The target was a CRM domain-containing protein from Treponema, possibly a single domain of it, and the binder was a nanobody.

Target sequence: MIELTSKQRKILERHAQPLNPLAQIGKERFNEEQAAQISRLLDEHELVKVRYNIVRNMAEGENATDLKRELDKLIEQYTNSTHVRTIGNVAVFYRAAKEPENRKFEKELSKA

Starting nanobody: EVQLVESGGGLVQAGGSLRLSCVASGINSIMLLMAWYRQPPGNERDWVATIRIFTTKYADSVKGRFTVSRDNAKNTLYLQMNSLEPEDTATYYCWDGILEIWGQGTLVTVSS

Folding the sequences together gives this model.
């Protein structure tokens, strides 16, 4: 995974805004099959929204924000991608295409 | 159908140790949010410990003595209890925060 500057994050956030979520994490929980699905979507789109359909009640001292932050990190690790942002229950992930000629955002990100 | 089954409870002398297990059946996924609670005889159910994806937290009364861990391949949550005291006598329950279900409990009795 790569580190993004604040400016690069804003560029990707702008591109992500009109996208529909293509994957979700629900009560089936997160597993290796779901990670592979997200990874294939990243191969195709580079920028992918994931909806978190989890968690209503929490153990003492817990809140949904803390769990979502850890889920963001877990997905990054399993997909070797970069978390761009999470707003509400929708997280955005980025991974540049393997072949440089297929990269949709690299030119814009490099000028940031 | 997903069920949580606790085991490992029993009678132990003060200063002793026990390891509790909670097996989650009917799923094959990463445990995202789990907790241990206990109910002393004649009292309300008290929070003991929580495990998220990357973080664990403990009630002050058990810090340094109890350790939560898990084996995602076996869908099993553990509670290692060391330096047990009579005040630890309770029925211990595991709880899944995503599914919002409880196990049926396992009794721990710590004698003087």
């Amino acid at each position: 995974m790569i580190e993004l500057t604040s400016k690069q994050r804003k560029i990707l956030e702008r591109h992500a805004q009109p996208l529909n979520p293509l994957a979700q994490i629900g009560k089936e929980r997160f597993n290796e099959e779901q990670a592979a699905q997200i990874s294939r979507l990243l191969d195709e789109h580079e920028l992918v929204k994931v909806r978190y359909n989890i968690v209503r009640n929490m153990a003492e001292g817990e809140n949904a924000t803390d769990l979502k932050r850890e889920l963001d990190k877990l997905i990054e690790q399993y997909t070797n991608s970069t978390h761009v942002r999470t707003i509400g229950n929708v997280a955005v992930f980025y991974r540049a295409a393997k072949e440089p000629e297929n990269r949709k955002f690299e030119k814009e990100l490099s000028k940031a | 159908e997903v069920q949580l089954v606790e085991s490992g409870g029993g009678l132990v002398q003060a200063g002793g140790s026990l390891r509790l297990s909670c097996v989650a059946s009917g799923i094959n996924s990463i445990m995202l949010l789990m907790a241990w609670y206990r109910q002393p005889p004649g009292n309300e159910r008290d929070w003991v410990a929580t495990i998220r994806i990357f973080t664990t937290k403990y009630a002050d009364s058990v810090k340094g003595r109890f350790t939560v861990s898990r084996d995602n391949a076996k869908n099993t949550l553990y509670l290692q209890m060391n330096s047990l005291e009579p005040e630890d006598t309770a029925t211990y329950y595991c709880w899944d925060g995503i599914l919002e279900i409880w196990g049926q409990g396992t009794l721990v009795t710590v004698s003087s």

The site comprised a target helix bearing L67, E70, L71, L74 and Y78, and two target loops, one around R29 and F30, the other including N57 through E62. Numbering is sequential along each chain and follows no antibody scheme, and substitutions always refer to the nanobody. All structures and binding outcomes here were computed, and none was measured in an assay. Each mutant was built on and compared with the template, the best design up to that point.

## Mutant 1: L33Y

L33Y replaced a CDR1 leucine that rested against target E62. Computed binding went up, and this mutant became the template. The tyrosine kept that contact, reached target M58 and L67, and hydrogen-bonded to the A59 backbone, so it probably helped by bridging loop and helix.

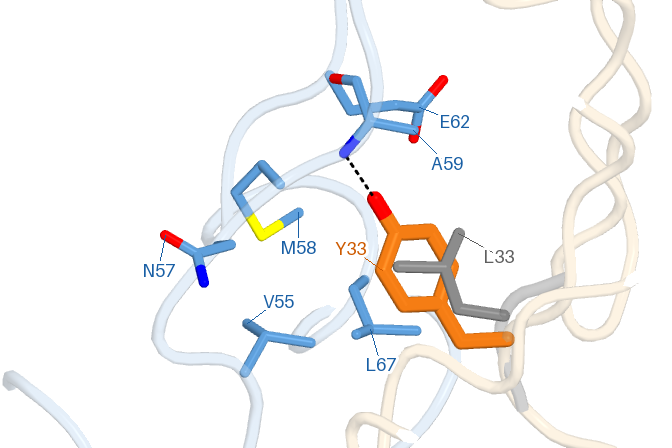
L33Y beside target M58, A59, E62 and L67, with the old side chain gray, the new one orange and target residues blue. Each close-up shows one of several predicted models, with close polar atoms joined by dashes; the text follows the consensus of the predictions, so the two can differ.

## Mutant 2: A35Y and R52K

A35Y enlarged a CDR1 alanine with no steady target contact, while R52K changed the CDR2 arginine salt-bridged to target E62 and E70. Predicted affinity was far lower. No reliable binding pose emerged, so neither substitution could be singled out.

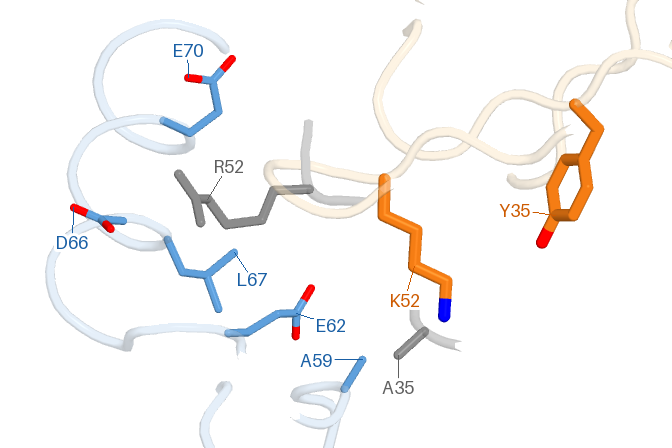
R52K and A35Y with target A59, E62, L67 and E70.

## Mutant 3: R52H and L99F

R52H replaced the same bridging arginine, and L99F a CDR3 leucine lying against target K27. The pair was expected to hurt badly, and the nanobody could not be placed with confidence. A short, mostly neutral histidine would plausibly bridge two glutamates poorly, though the phenylalanine may also have contributed.

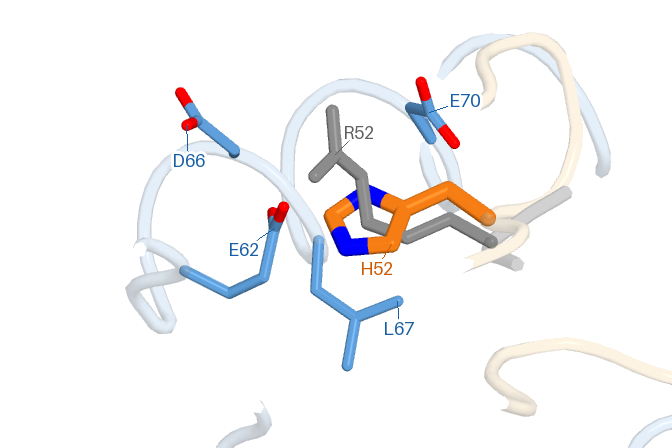
R52H with target E62, D66, L67 and E70.

## Mutant 4: S29G and Y33L

S29G removed a CDR1 serine hydrogen-bonded to target R29 and the F30 backbone, while Y33L reverted the tyrosine touching target M58, A59, E62 and L67. The mutant was predicted to bind more tightly and became the template.

The glycine only grazed the target, but binder I27 gained contact with target E28, and binder N75 hydrogen-bonded to target R29. Since only S29G now differed from the start, it accounted for the net gain, perhaps by letting CDR1 settle more comfortably.

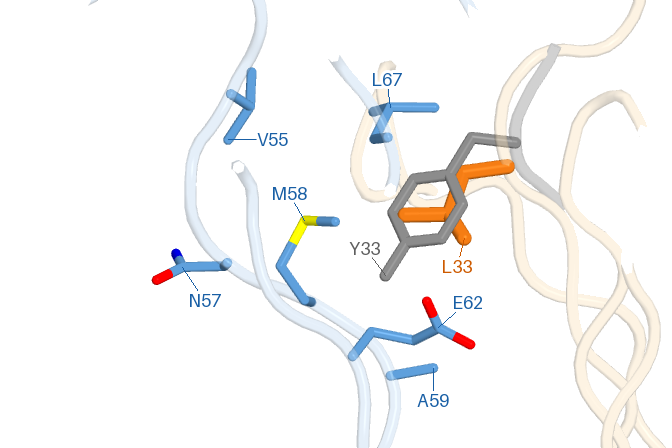
Y33L with target M58, A59, E62 and L67.

## Mutant 5: I30R

I30R altered a CDR1 residue that paired backbones with target F30 and leaned on F30, L74 and Y78. Computed binding went down. The arginine kept the backbone bond and hydrogen-bonded to target Y78, but stopped packing against target F30. A charge probably suited this hydrophobic patch poorly.

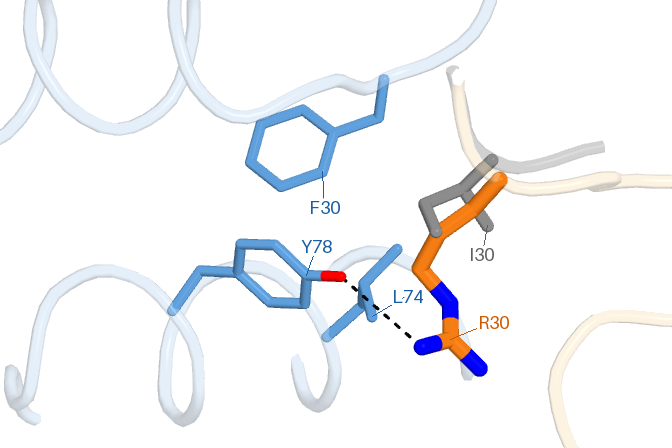
I30R with target F30, L74 and Y78.

## Mutant 6: I27K and A35W

I27K replaced a CDR1 isoleucine lying on target E28 and R29, and A35W the noncontacting alanine. Predicted affinity was lower. The lysine formed a salt bridge with target E33 and the tryptophan reached target A59, E60 and E62. However, target R29 lost its bonds to binder N75 and D96, which may have outweighed those gains.

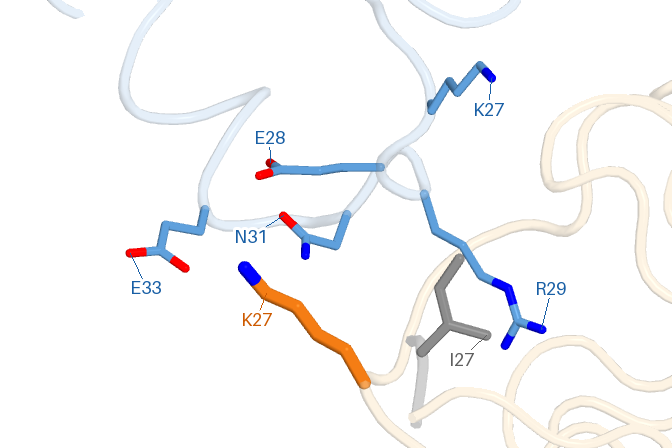
I27K with target E28, R29 and E33.

## Mutant 7: L32T

L32T shortened a CDR1 leucine that touched target L71. This was expected to hurt. The threonine met target L67 instead, and I suspect that a smaller, more polar side chain covered the helix's leucines less well.

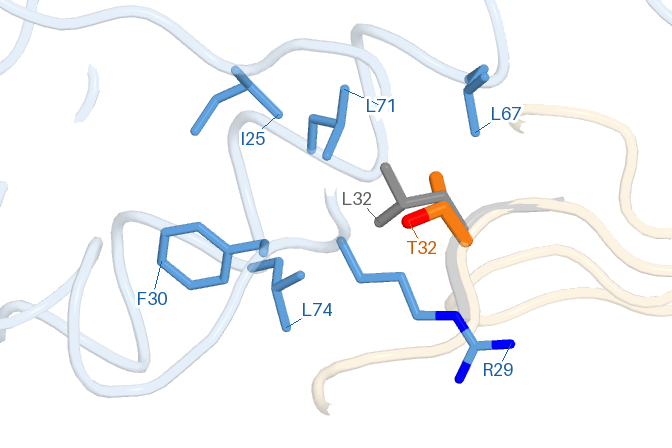
L32T with target F30, L67, L71 and L74.

## Mutant 8: L33K and A35V

L33K put a charge where leucine touched target M58 and E62, and A35V enlarged the noncontacting alanine. The mutant was predicted to bind more weakly. The lysine lost target M58 and formed no salt bridge with E62, while the valine made no steady contact. Lost hydrophobic packing was one possible cause.

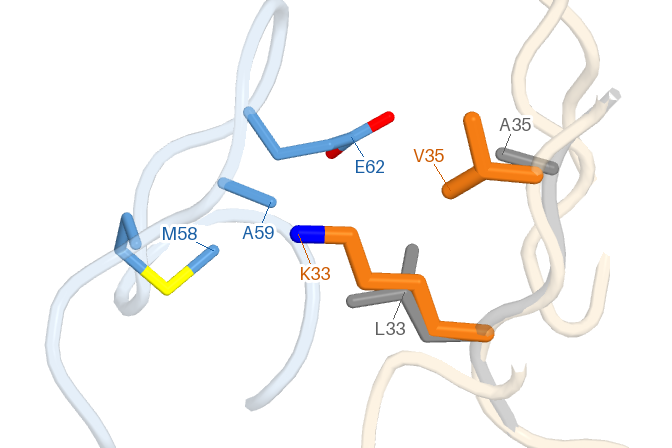
L33K and A35V with target M58, A59 and E62.

## Mutant 9: I30F and R52S

I30F enlarged the residue on target F30, L74 and Y78, while R52S removed the arginine bridging target E62 and E70. Computed binding fell. The phenylalanine retained its neighbors and added target N31, but the serine offered only a hydrogen bond to target E70. The missing salt bridges seemed the likelier cause, although neither substitution was tried alone.

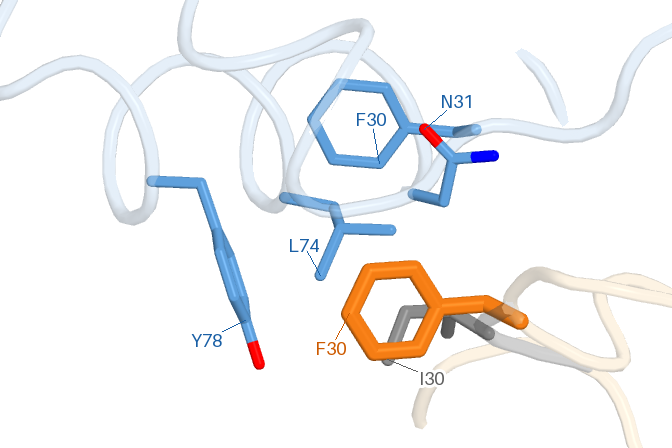
I30F with target F30, N31, L74 and Y78.

## Mutant 10: R52K and I98G

R52K again exchanged the arginine between target E62 and E70, now alongside I98G, which removed a CDR3 side chain touching target K27 and I54. Predicted affinity was higher, and both substitutions entered the template.

The lysine preserved both salt bridges, and the glycine merely brushed the target. Binder N28, L32 and L33 gained contacts with target N31, R29 and A59, respectively, although binder N75 and D96 lost their bonds to target R29. The loops may have found a better overall fit. In hindsight, A35Y looked the likelier problem in mutant 2.

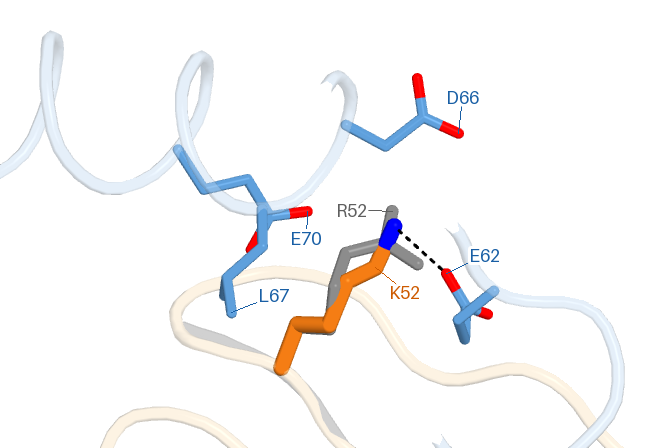
R52K with target E62, D66, L67 and E70.

## Mutant 11: G29K and G97L

G29K and G97L added side chains to glycines that skimmed the target, the first near target R29, F30 and N31, the second, in CDR3, near target V55. Computed binding dropped sharply, leaving no dependable pose to inspect. Either position may have needed glycine's small size or backbone freedom.

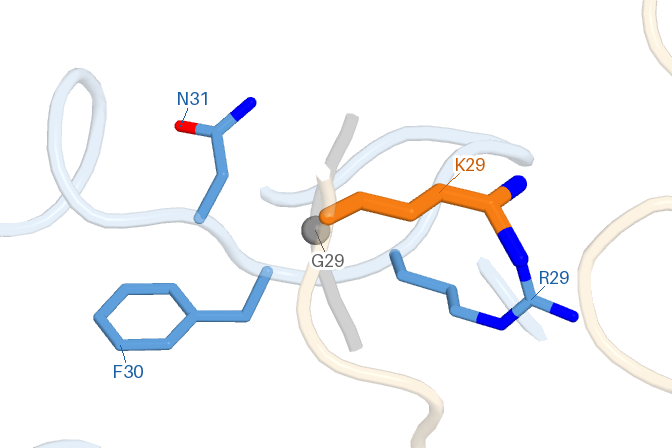
G29K with target R29, F30 and N31.

## Mutant 12: K52R

K52R alone restored arginine where lysine paired with target E62 and E70. The reversal was expected to hurt. Arginine made both salt bridges and also touched target D66, so its own contacts did not explain the preference for lysine. CDR1 contacts with target E28 and A59 were lost, hinting at an indirect effect.

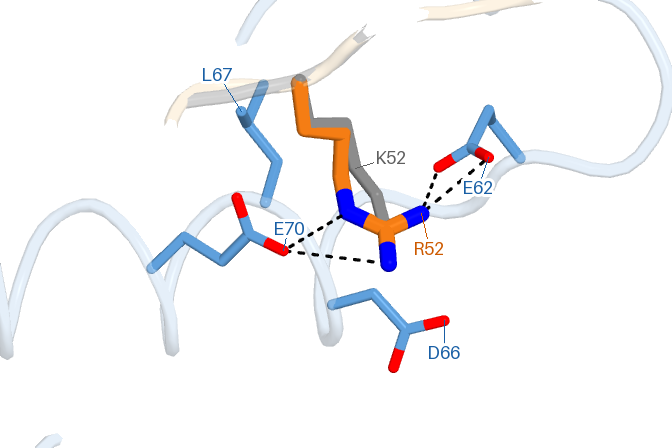
K52R with target E62, D66, L67 and E70.

## Mutant 13: L32Y

L32Y placed an aromatic ring where leucine touched target R29 and L71. The mutant was predicted to bind more weakly. The tyrosine made extensive contacts along target I25 to F30, including hydrogen bonds to the backbone, yet binder I53 lost target L67 and binder I27 lost target E28. Its bulk may have displaced those neighbors.

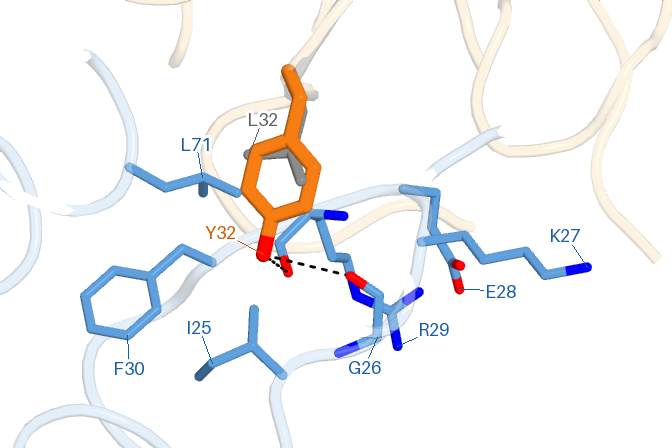
L32Y with target I25 through F30 and L71.

## Mutant 14: G29N and K52L

G29N replaced the glycine skimming target R29 to N31, and K52L the lysine bridging target E62 and E70. Computed binding declined. The asparagine hydrogen-bonded to target N31, while the leucine lay against target D66 and E70. Leaving that acidic patch without the lysine's charge was a plausible cost, though losing the glycine could also have mattered.

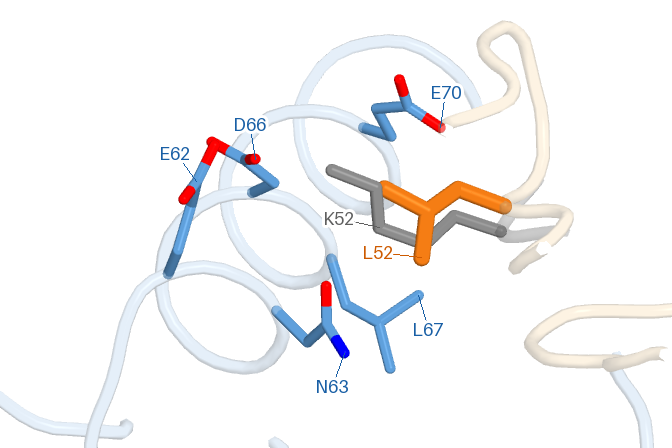
K52L with target E62, D66 and E70.

## Mutant 15: L33I and I53N

L33I reshaped the residue on target M58 and A59, while I53N replaced a CDR2 isoleucine nestled against target L67, E70, L71 and L74. Predicted affinity was much lower. Binder I33 kept the leucine's partners, but the asparagine retained only target L74 and a backbone hydrogen bond to E70. Binder K52 also lost its bridge to target E70. Disrupted packing against the helix was the likelier explanation.

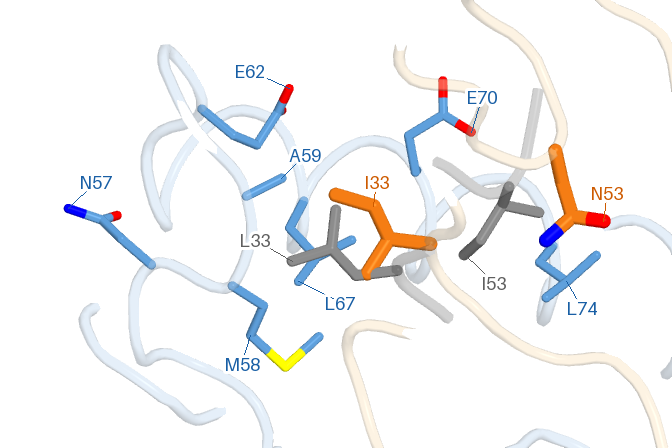
L33I and I53N with target M58, A59, L67, E70 and L74.

## Mutant 16: L32N

L32N swapped the leucine on target R29 and L71 for a polar residue of similar size. Computed binding went down steeply. The asparagine made only glancing contacts. Together with the threonine and tyrosine mutants, this suggested a need for a medium-sized, nonpolar side chain.

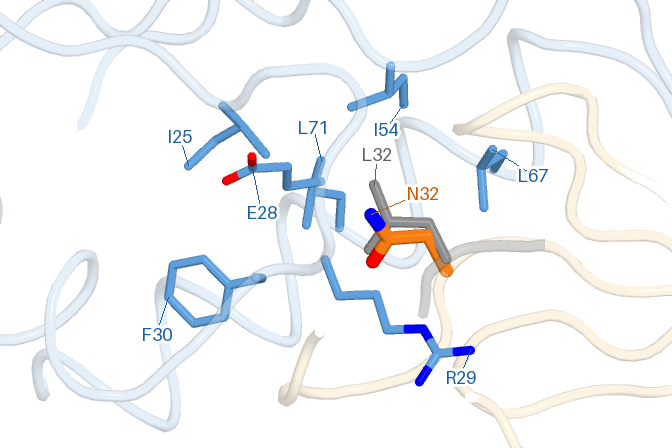
L32N with target R29, F30, L67 and L71.

## Mutant 17: I53G

I53G removed the side chain seated against target L67, E70, L71 and L74. The mutant was predicted to bind far more weakly, and no trustworthy pose remained. As a lone substitution, it argued that this isoleucine was a hydrophobic anchor.

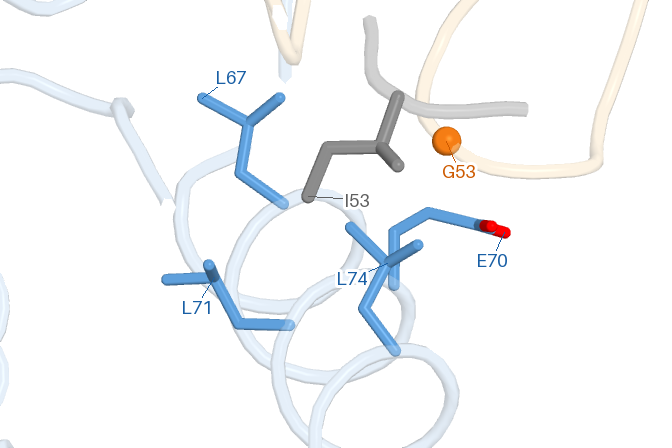
I53G with target L67, E70, L71 and L74.

## What the predictions favored

The best design was mutant 10, which carried S29G, R52K and I98G. Its interface was modelled with confidence, and it was predicted to bind far more tightly than the start.

Final nanobody: EVQLVESGGGLVQAGGSLRLSCVASGINGIMLLMAWYRQPPGNERDWVATIKIFTTKYADSVKGRFTVSRDNAKNTLYLQMNSLEPEDTATYYCWDGGLEIWGQGTLVTVSS

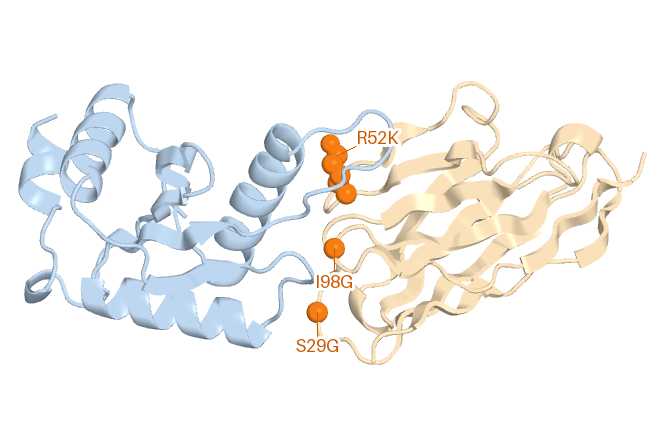
The final complex, with the target pale blue, the nanobody pale orange and side chains that differ from the start as orange spheres.

The predictions favored aliphatic side chains against the target helix: isoleucine at binder positions 30 and 53, and leucine at 32. Beside them, target E62 and E70 called for a positive charge at binder position 52, with lysine preferred to arginine. Binder F54 and T55 also held the helix but were never varied.

Glycine was favored at binder position 29 and accommodated at 98, where it was never tested alone. Binder position 33 suited leucine or tyrosine near target M58 and A59, although tyrosine was never combined with glycine at 29.

The predictions argued against polar or undersized residues at binder positions 32 and 53, tyrosine at 32, arginine at 30 and, less certainly, neutral residues at 52 or larger ones at 35. Extra contacts often failed to raise computed binding when existing packing or salt bridges were lost along the way.